# Interface edits in an antibody Fv designed against YpzA

The starting design is an antibody Fv modelled against a largely helical surface of YpzA, an uncharacterized protein from Bacillus subtilis. All structures and effects described here come from computational prediction, and none is measured.

Target sequence: MTSEFHNEDQTGFTDKRQLELAVETAQKTTGAATRGQSKTLVDSAYQAIEDARELSQSEELAALDDPEFVKQQQQLLDDSEHQLDEFKE

Starting design: VH: EVQLVQSGAEVKKPGESLKISCKGSGYKLTFSYIGWVRQMPGKGLEWMGYILLFNSKARYSEKFKVQVTISADKSISTAYLQWSSLKASDTAMYYCARLVYLVVSVPTMVVWGQGTLVTVSS VL: DIVMTQTPLSLSVTPGQPASISCRSSQSLEFEFFPPALHWYLQKPGQSPQLLIYEASKRFSGVPDRFSGSGSGTDFTLKISRVEAEDVGVYYCMQNLLGPQTFGQGTKVEIK

The two are predicted to dock like this:
């Protein structure tokens, strides 16, 4: 890992890192909802997925010279959404 | 460096409309969430909701969902909080804040505006 | 909504003495080994809030090491090892594990 703190703005992160954290949040909330069988957490998981998906569509990320990164993140969101959909029914 | 500058204090009467602003400066504000927090006189902090500037999509806490409108104009890096009809109970300090994913959780408030005092009295 | 309860609501501290603030949540603020989604803010008189501690125990940039946070599950503590005049203000705990984010009632810290 490079020294990312020295190369980023004071609110702490690159656009790439923000999407990674958003997707990881969606994945972990999805897992907690399905393992805990909690309807409240299911709503939170869908919200986290939607939030991450919205970030994945930003023009700032499209300007990155790494189009495979965004595609990979979107696939992880698709996997989480599928998991929630199957848990719900 | 991210800075949030809010519009000035307002003195209004019940029934009037109001729109206050939060203008950001910094490299990636169009990619940022801007949240709003209310602080009634002598009271603590209350989360109101947020907006993603990129697509102007807002989400509200249930308490404030029908009381206020959160909007944005990304071309000038500005978020807005507005009331169609103010009540005396809307008297408060209103802060905006930039939210980022600091942890694996919902976004965290890390930079705050200076606040806008709204006074609603007859 | 997750209810956050702070104790005490007010502290009067002799300069140089320690201070301790408790925050309790109505439900656990952690999933499966995630760091706790519990944060502390300080609002100094006449100022906007500022982030002090995140993930229960990590100091935000520029925060002096006399501030420390600890705790897990539903019980969290902010400690100031030696209170200074500039530490006066209202301290809030806040959770963002689940929306909506919620704050504690605040703890006013004053110099005696």
């Amino acid at each position: 890992m490079t020294s990312e703190f020295h190369n980023e703005d004071q609110t702490g992160f690159t656009d790439k890192r923000q999407l990674e954290l958003a997707v990881e949040t969606a994945q972990k909330t999805t897992g907690a909802a399905t393992r805990g069988q909690s309807k409240t957490l299911v709503d939170s998981a869908y919200q986290a997925i939607e939030d991450a998906r919205e970030l994945s569509q930003s023009e700032e990320l499209a300007a990155l010279d790494d189009p495979e990164f965004v595609k990979q993140q979107q696939q992880l969101l698709d996997d989480s959404e599928h998991q929630l959909d199957e848990f719900k029914e | 460096e991210v800075q949030l500058v809010q519009s000035g204090a307002e003195v209004k009467k019940p029934g009037e409309s109001l729109k206050i602003s939060c203008k950001g400066s910094g490299y990636k504000l169009t990619f940022s969430y801007i949240g709003w927090v209310r602080q009634m006189p002598g009271k603590g902090l209350e989360w109101m909701g947020y907006i993603l500037l990129f697509n102007s999509k807002a989400r509200y806490s249930e308490k404030f969902k029908v009381q206020v409108t959160i909007s944005a104009d990304k071309s000038i890096s500005t978020a807005y909080l507005q009331w169609s009809s103010l009540k005396a109970s809307d008297t408060a300090m209103y802060y905006c804040a930039r939210l980022v994913y600091l942890v694996v959780s919902v976004p965290t408030m890390v930079v705050w505006g200076q606040g806008t005092l709204v006074t609603v009295s007859s | 909504d997750i209810v956050m309860t702070q104790t005490p609501l007010s502290l009067s501290v002799t300069p140089g003495q320690p201070a301790s603030i408790s925050c309790r949540s109505s439900q656990s603020l952690e999933f499966e080994f995630f760091p706790p989604a519990l944060h502390w803010y300080l609002q100094k008189p006449g100022q906007s809030p500022q982030l002090l501690i995140y993930e229960a125990s990590k100091r935000f940039s520029g925060v002096p090491d006399r501030f420390s946070g600890s705790g897990s599950g539903t019980d969290f503590t902010l400690k100031i090892s030696r209170v200074e005049a500039e530490d006066v203000g209202v301290y809030y705990c806040m959770q963002n594990l689940l929306g909506p984010q919620t704050f504690g009632q605040g703890t006013k810290v004053e110099i005696k």

Numbering is sequential along each chain. H: and L: mark the binder's heavy and light chains, and target residues have no prefix.

H:Phe31, H:Tyr33, H:Leu52 and H:Tyr101 gather around Leu55, while H:Lys57 and H:Arg59 form salt bridges with an acidic patch made of Glu50, Asp51 and Glu54. CDR-H3 runs along the helix from Gln18 to Lys28, and CDR-L1 continues toward Arg35.

## 1. H:Thr30Ser + H:Phe54Ser + H:Leu102Ile

H:Thr30 hydrogen-bonds to Glu60, H:Phe54 lies against Gln57 and Ser58, and H:Leu102 meets Phe13. With these edits, predicted binding probably declines, so the start remains the working design.

H:Ser30 and H:Ile102 keep their partners, but H:Ser54 only grazes Ser58 and Glu60. The possible loss cannot be assigned to any one edit.

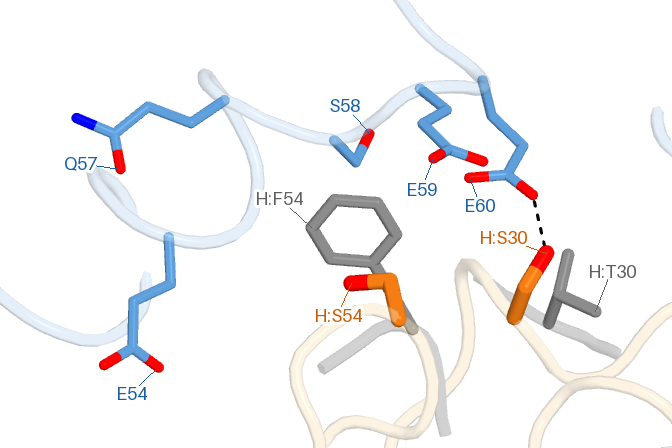
H:Phe54Ser and H:Thr30Ser near Gln57, Ser58 and Glu60, with old side chains gray, new ones orange and target residues blue. Here and below, any dashes link polar atoms that lie close in one sampled model; the discussion ignores those that don't recur across predictions.

## 2. H:Phe54Ser + H:Val110Asp

H:Phe54 covers Gln57 and Ser58, and H:Val110 in CDR-H3 touches Thr11. Once both are replaced, the Fv is predicted to bind much as before, and the pair is set aside.

H:Ser54 makes little contact and H:Asp110 has no stable partner. The Fv shifts, and new contacts with Glu4 and Phe5 may offset those lost.

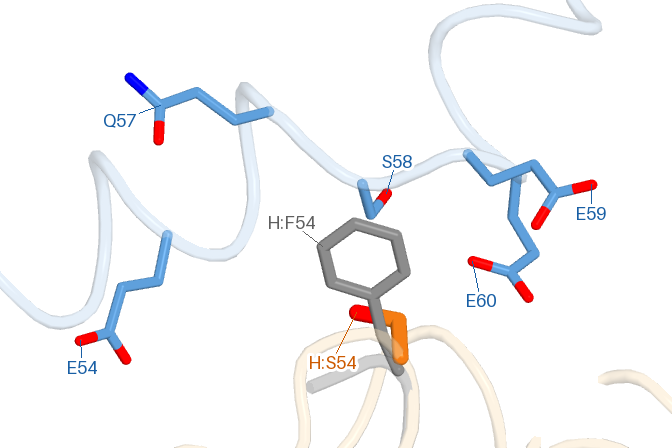
H:Phe54Ser beside Gln57, Ser58 and Glu60.

## 3. H:Tyr33Phe + H:Val104His

H:Tyr33 in CDR-H1 rests on Leu55, and H:Val104 in CDR-H3 on Glu24, Thr25 and Lys28. The prediction is an equivalent binder, and neither edit is kept.

H:Phe33 contacts Leu55 and Asp51, while H:His104 contacts only Glu24, adding a hydrogen bond. Broader packing may have been traded evenly for a polar interaction.

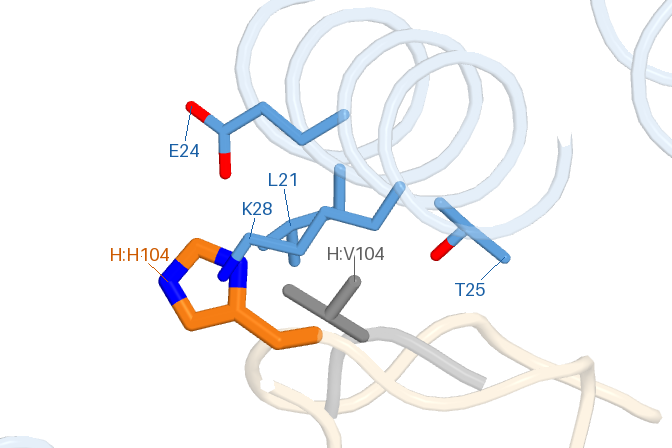
H:Val104His near Glu24, Thr25 and Lys28.

## 4. H:Arg98Thr

H:Arg98, at the base of CDR-H3, only brushes Asp9. Predicted binding shows no clear change, so arginine stays.

Threonine makes no lasting contact, and the Fv shifts, bringing H:Leu29 onto Asp15 as H:Phe31 leaves it. The arginine's charge appears to contribute little in this design.

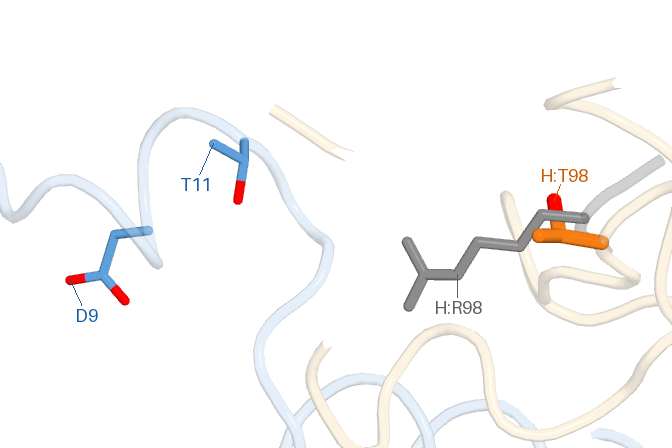
H:Arg98Thr with Asp9 and Thr11.

## 5. H:Lys28Asn

H:Lys28 in CDR-H1 has no consistent target partner. With asparagine there, the Fv is expected to bind about as tightly, and the edit is dropped.

H:Asn28 skims Asn7 and Glu60, H:Tyr27 gains contact with His6, and H:Thr30 loses its bond to Glu60. The position seems too peripheral to matter much.

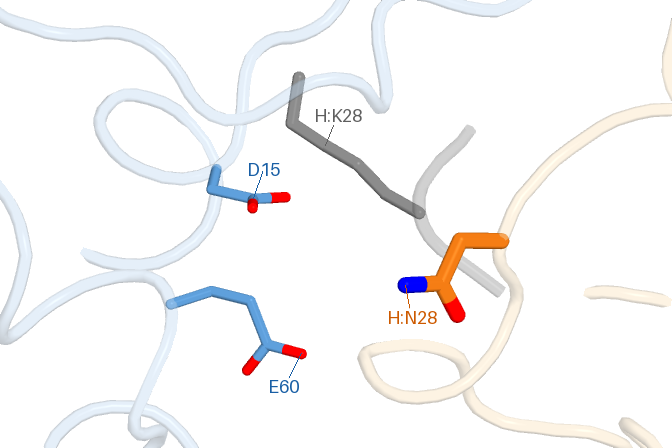
H:Lys28Asn with Asp15 and Glu60.

## 6. H:Phe31Leu

H:Phe31 in CDR-H1 sits among Asp15, Gln18, Leu55, Ser58, Glu60 and Leu61. The edit gives a slightly improved binder in the model, which becomes the working design.

Leucine gives up Gln18 and Glu60 but retains the rest. A smaller aliphatic side chain may fit against Leu55 and Leu61 more comfortably than a rigid ring.

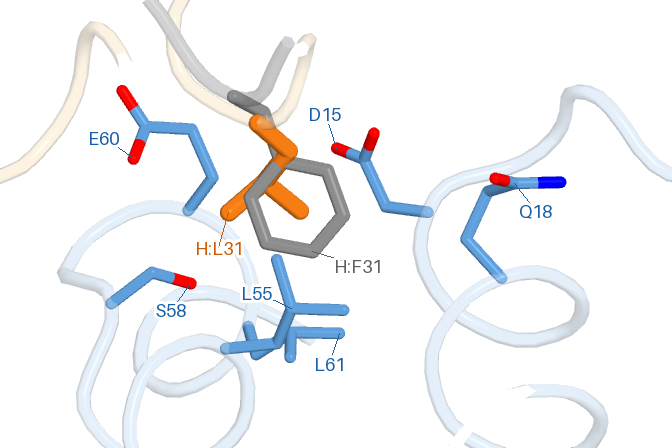
H:Phe31Leu among Asp15, Leu55, Ser58 and Leu61.

## 7. H:Phe54Ser + L:Phe34Ile

H:Phe54 in CDR-H2 contacts Gln57 and Ser58, and L:Phe34 in CDR-L1 leans on Lys28. Predicted binding edges upward, and both edits are carried forward.

L:Ile34 holds Lys28 and adds Thr29 and Ala32, the latter at the expense of L:Phe31. H:Ser54 again contacts little, while H:Tyr33 and H:Tyr50 gain hydrogen bonds. The branched isoleucine may suit the helix surface, although its effect is not isolated.

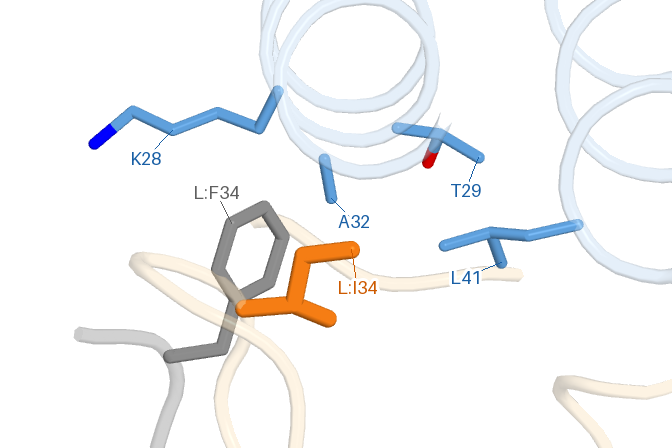
L:Phe34Ile beside Lys28, Thr29 and Ala32.

## 8. L:Phe33Asp

L:Phe33 in CDR-L1 lies against Arg35. With aspartate in its place, the Fv is predicted to bind slightly more tightly, and the edit joins the working design.

L:Asp33 forms a salt bridge with Arg35, as its neighbor L:Glu32 does. Charge pairing probably serves this arginine better than aromatic packing.

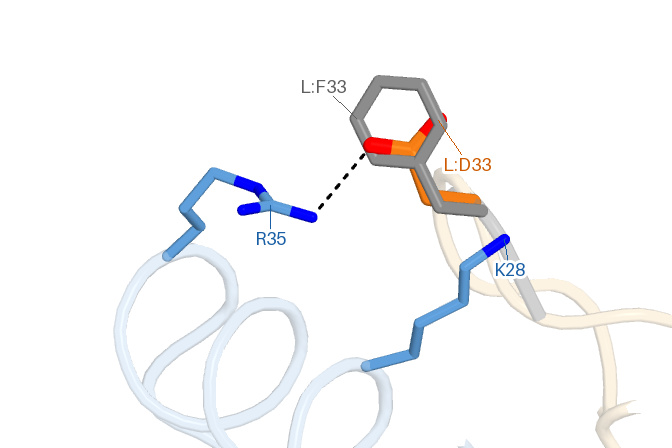
L:Phe33Asp near Lys28 and Arg35.

## 9. H:Val103Ser + L:Phe31Val

H:Val103 in CDR-H3 lightly touches Leu21 and Thr25, and L:Phe31 in CDR-L1 rests on Leu41. The computed result is an impaired binder, so the working design stands.

Both new residues keep the same partners, but the Fv shifts, separating L:Ile34 from Lys28 and breaking the bond from H:Tyr50 to Gln47. The edited residues' own contacts do not explain the decline.

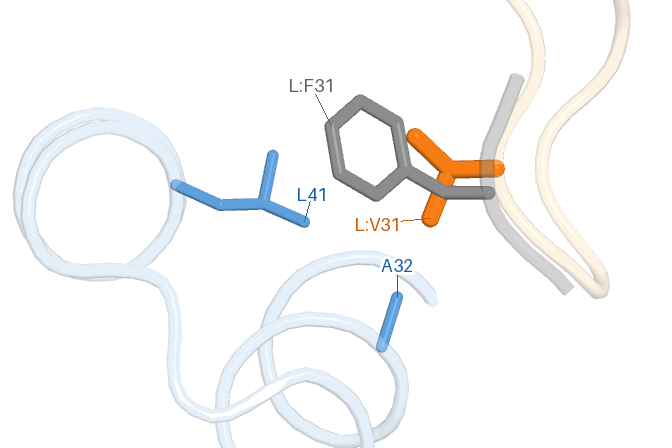
L:Phe31Val with Ala32 and Leu41.

## 10. H:Val106Phe + H:Val110Asp + L:Gly99Leu

In CDR-H3, H:Val106 just reaches Thr25 and H:Val110 now has no stable contact. L:Gly99 in CDR-L3 grazes Thr40 and Ser44. Predicted binding rises, and all three edits are kept.

H:Phe106 packs against Thr25 and Ser44, L:Leu99 meets Gln47, and H:Asp110 only brushes Phe13. The Fv resettles with H:Leu29 against Thr14, Asp15 and Gln18. The larger hydrophobic side chains plausibly fill unused space, but the gain belongs to the set.

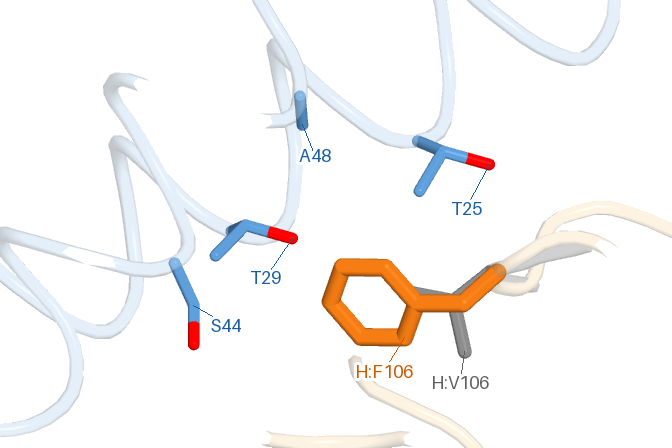
H:Val106Phe among Thr25, Thr29, Ser44 and Ala48.

## 11. L:Phe31Val + L:Ile34Leu

L:Phe31 now touches Gln37 and Leu41, while L:Ile34 spans Lys28, Thr29 and Ala32. The edited Fv is modelled to bind slightly more tightly and becomes the working design.

L:Val31 takes over Thr29, and L:Leu34 keeps Lys28, which L:Asp33 also reaches. Since the same valine appears in the poorer design 9, its effect may depend on its neighbors, or the accompanying edits may drive both results.

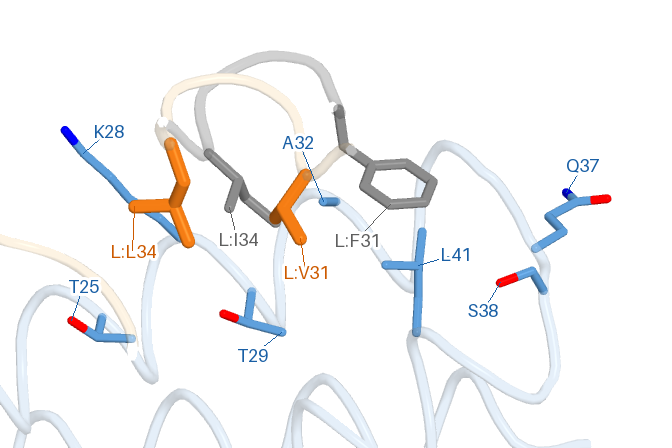
L:Ile34Leu and L:Phe31Val near Lys28, Thr29, Ala32 and Leu41.

## 12. H:Phe106Met

H:Phe106 at this stage rests on Thr25 alone. Methionine yields a comparable binder by prediction, so phenylalanine stays.

H:Met106 reaches Thr25, Thr29 and Ala48, while H:Lys74 loses a salt bridge to Glu60. Either large hydrophobic side chain seems adequate here.

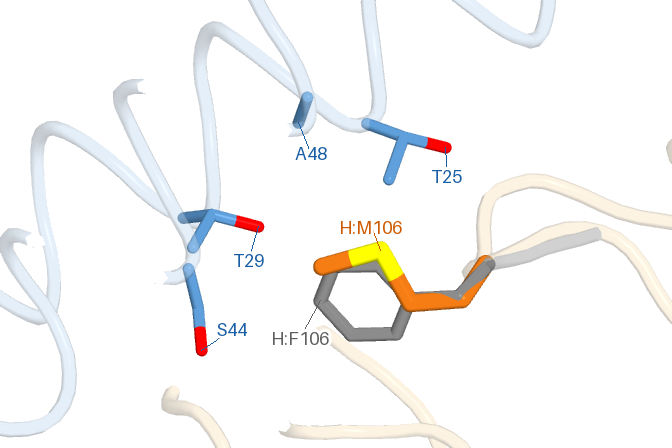
H:Phe106Met among Thr25, Thr29, Ser44 and Ala48.

## 13. H:Thr30Lys

H:Thr30 now hydrogen-bonds to Asp15 through both backbone and side chain. Computed binding is essentially level after the edit, which is not retained.

H:Lys30 preserves the backbone bond and lies against Asp15 and Glu60 without forming a salt bridge. That packing may compensate for the missing hydroxyl.

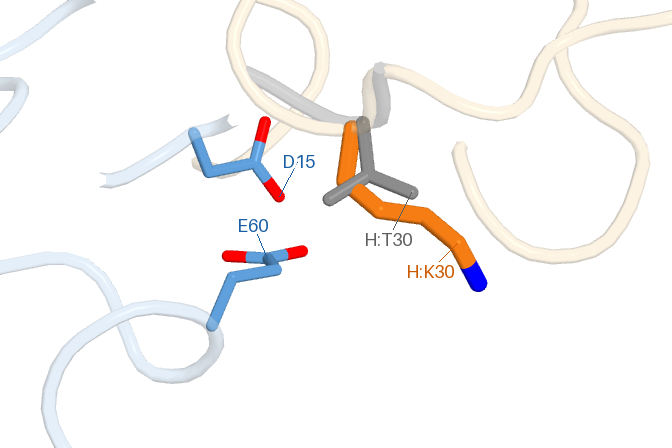
H:Thr30Lys with Asp15 and Glu60.

## 14. H:Val104Asn + L:Leu99Gln

H:Val104 contacts Glu24 and Thr25, and L:Leu99 contacts Gln47. With both made polar, the Fv is expected to bind about as before, and the working design is unchanged.

H:Asn104 only skims the helix, whereas L:Gln99 stays on Gln47 and adds a backbone hydrogen bond. Salt bridges to Glu50 and Asp51 are lost as H:Tyr33 and H:Tyr50 gain packing, so the changes may cancel.

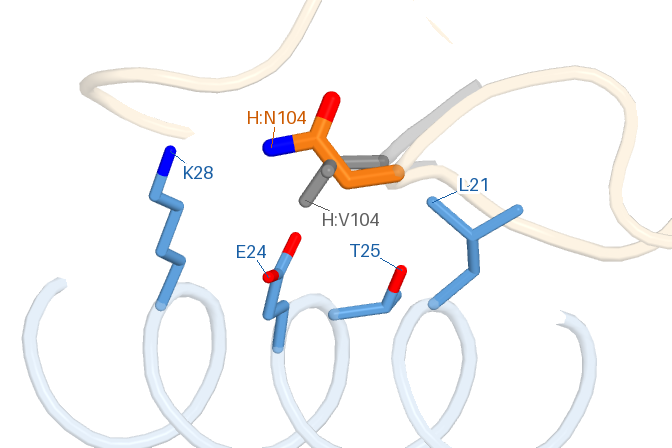
H:Val104Asn near Leu21, Glu24, Thr25 and Lys28.

## The final design and the target's preferences

Design 11 is the best overall, with predicted binding far better than that of the start. It carries H:Phe31Leu + H:Phe54Ser + H:Val106Phe + H:Val110Asp + L:Phe31Val + L:Phe33Asp + L:Phe34Leu + L:Gly99Leu.

Final design: VH: EVQLVQSGAEVKKPGESLKISCKGSGYKLTLSYIGWVRQMPGKGLEWMGYILLSNSKARYSEKFKVQVTISADKSISTAYLQWSSLKASDTAMYYCARLVYLVVSFPTMDVWGQGTLVTVSS VL: DIVMTQTPLSLSVTPGQPASISCRSSQSLEVEDLPPALHWYLQKPGQSPQLLIYEASKRFSGVPDRFSGSGSGTDFTLKISRVEAEDVGVYYCMQNLLLPQTFGQGTKVEIK

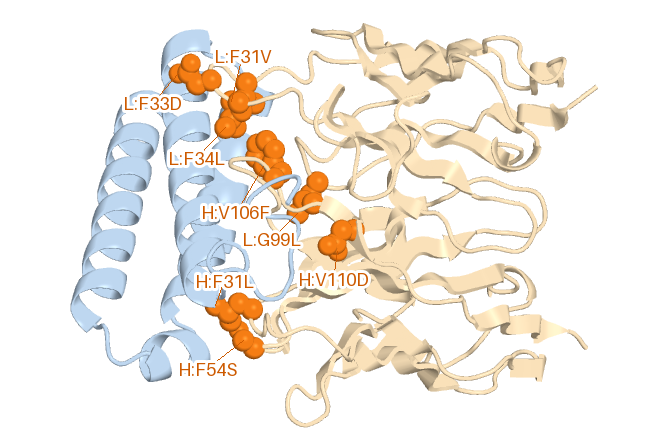
The whole final complex, with the target pale blue, the binder pale orange and side chains that differ from the start as orange spheres.

The predictions favor hydrophobic packing along YpzA's helices, bordered by complementary charges. Single edits support two modest preferences: leucine over phenylalanine at H:31, against Leu55 and Leu61, and aspartate over phenylalanine at L:33, facing Arg35. Combined edits suggest a large hydrophobic residue at H:106 against Thr25, a side chain at L:99 long enough to reach Gln47, and aliphatic residues at L:31 and L:34 near Thr29 and Lys28.

Several unedited residues also carry the modelled interface. H:Leu29 covers Phe13 to Asp15, and H:Tyr101 lies along Gln18, Leu21 and Ala22. The basic H:Lys57, H:Arg59 and H:Lys74 meet the acidic residues from Glu50 to Glu60, and L:Glu32 pairs with Arg35.

The predictions offer no clear reward for polar replacements at H:104 or a positive charge at H:30. They argue against H:Val103Ser + L:Phe31Val and, less certainly, H:Thr30Ser + H:Phe54Ser + H:Leu102Ile. They also caution against chasing contacts with the target's N-terminal segment, which repeatedly appear without any gain in predicted binding.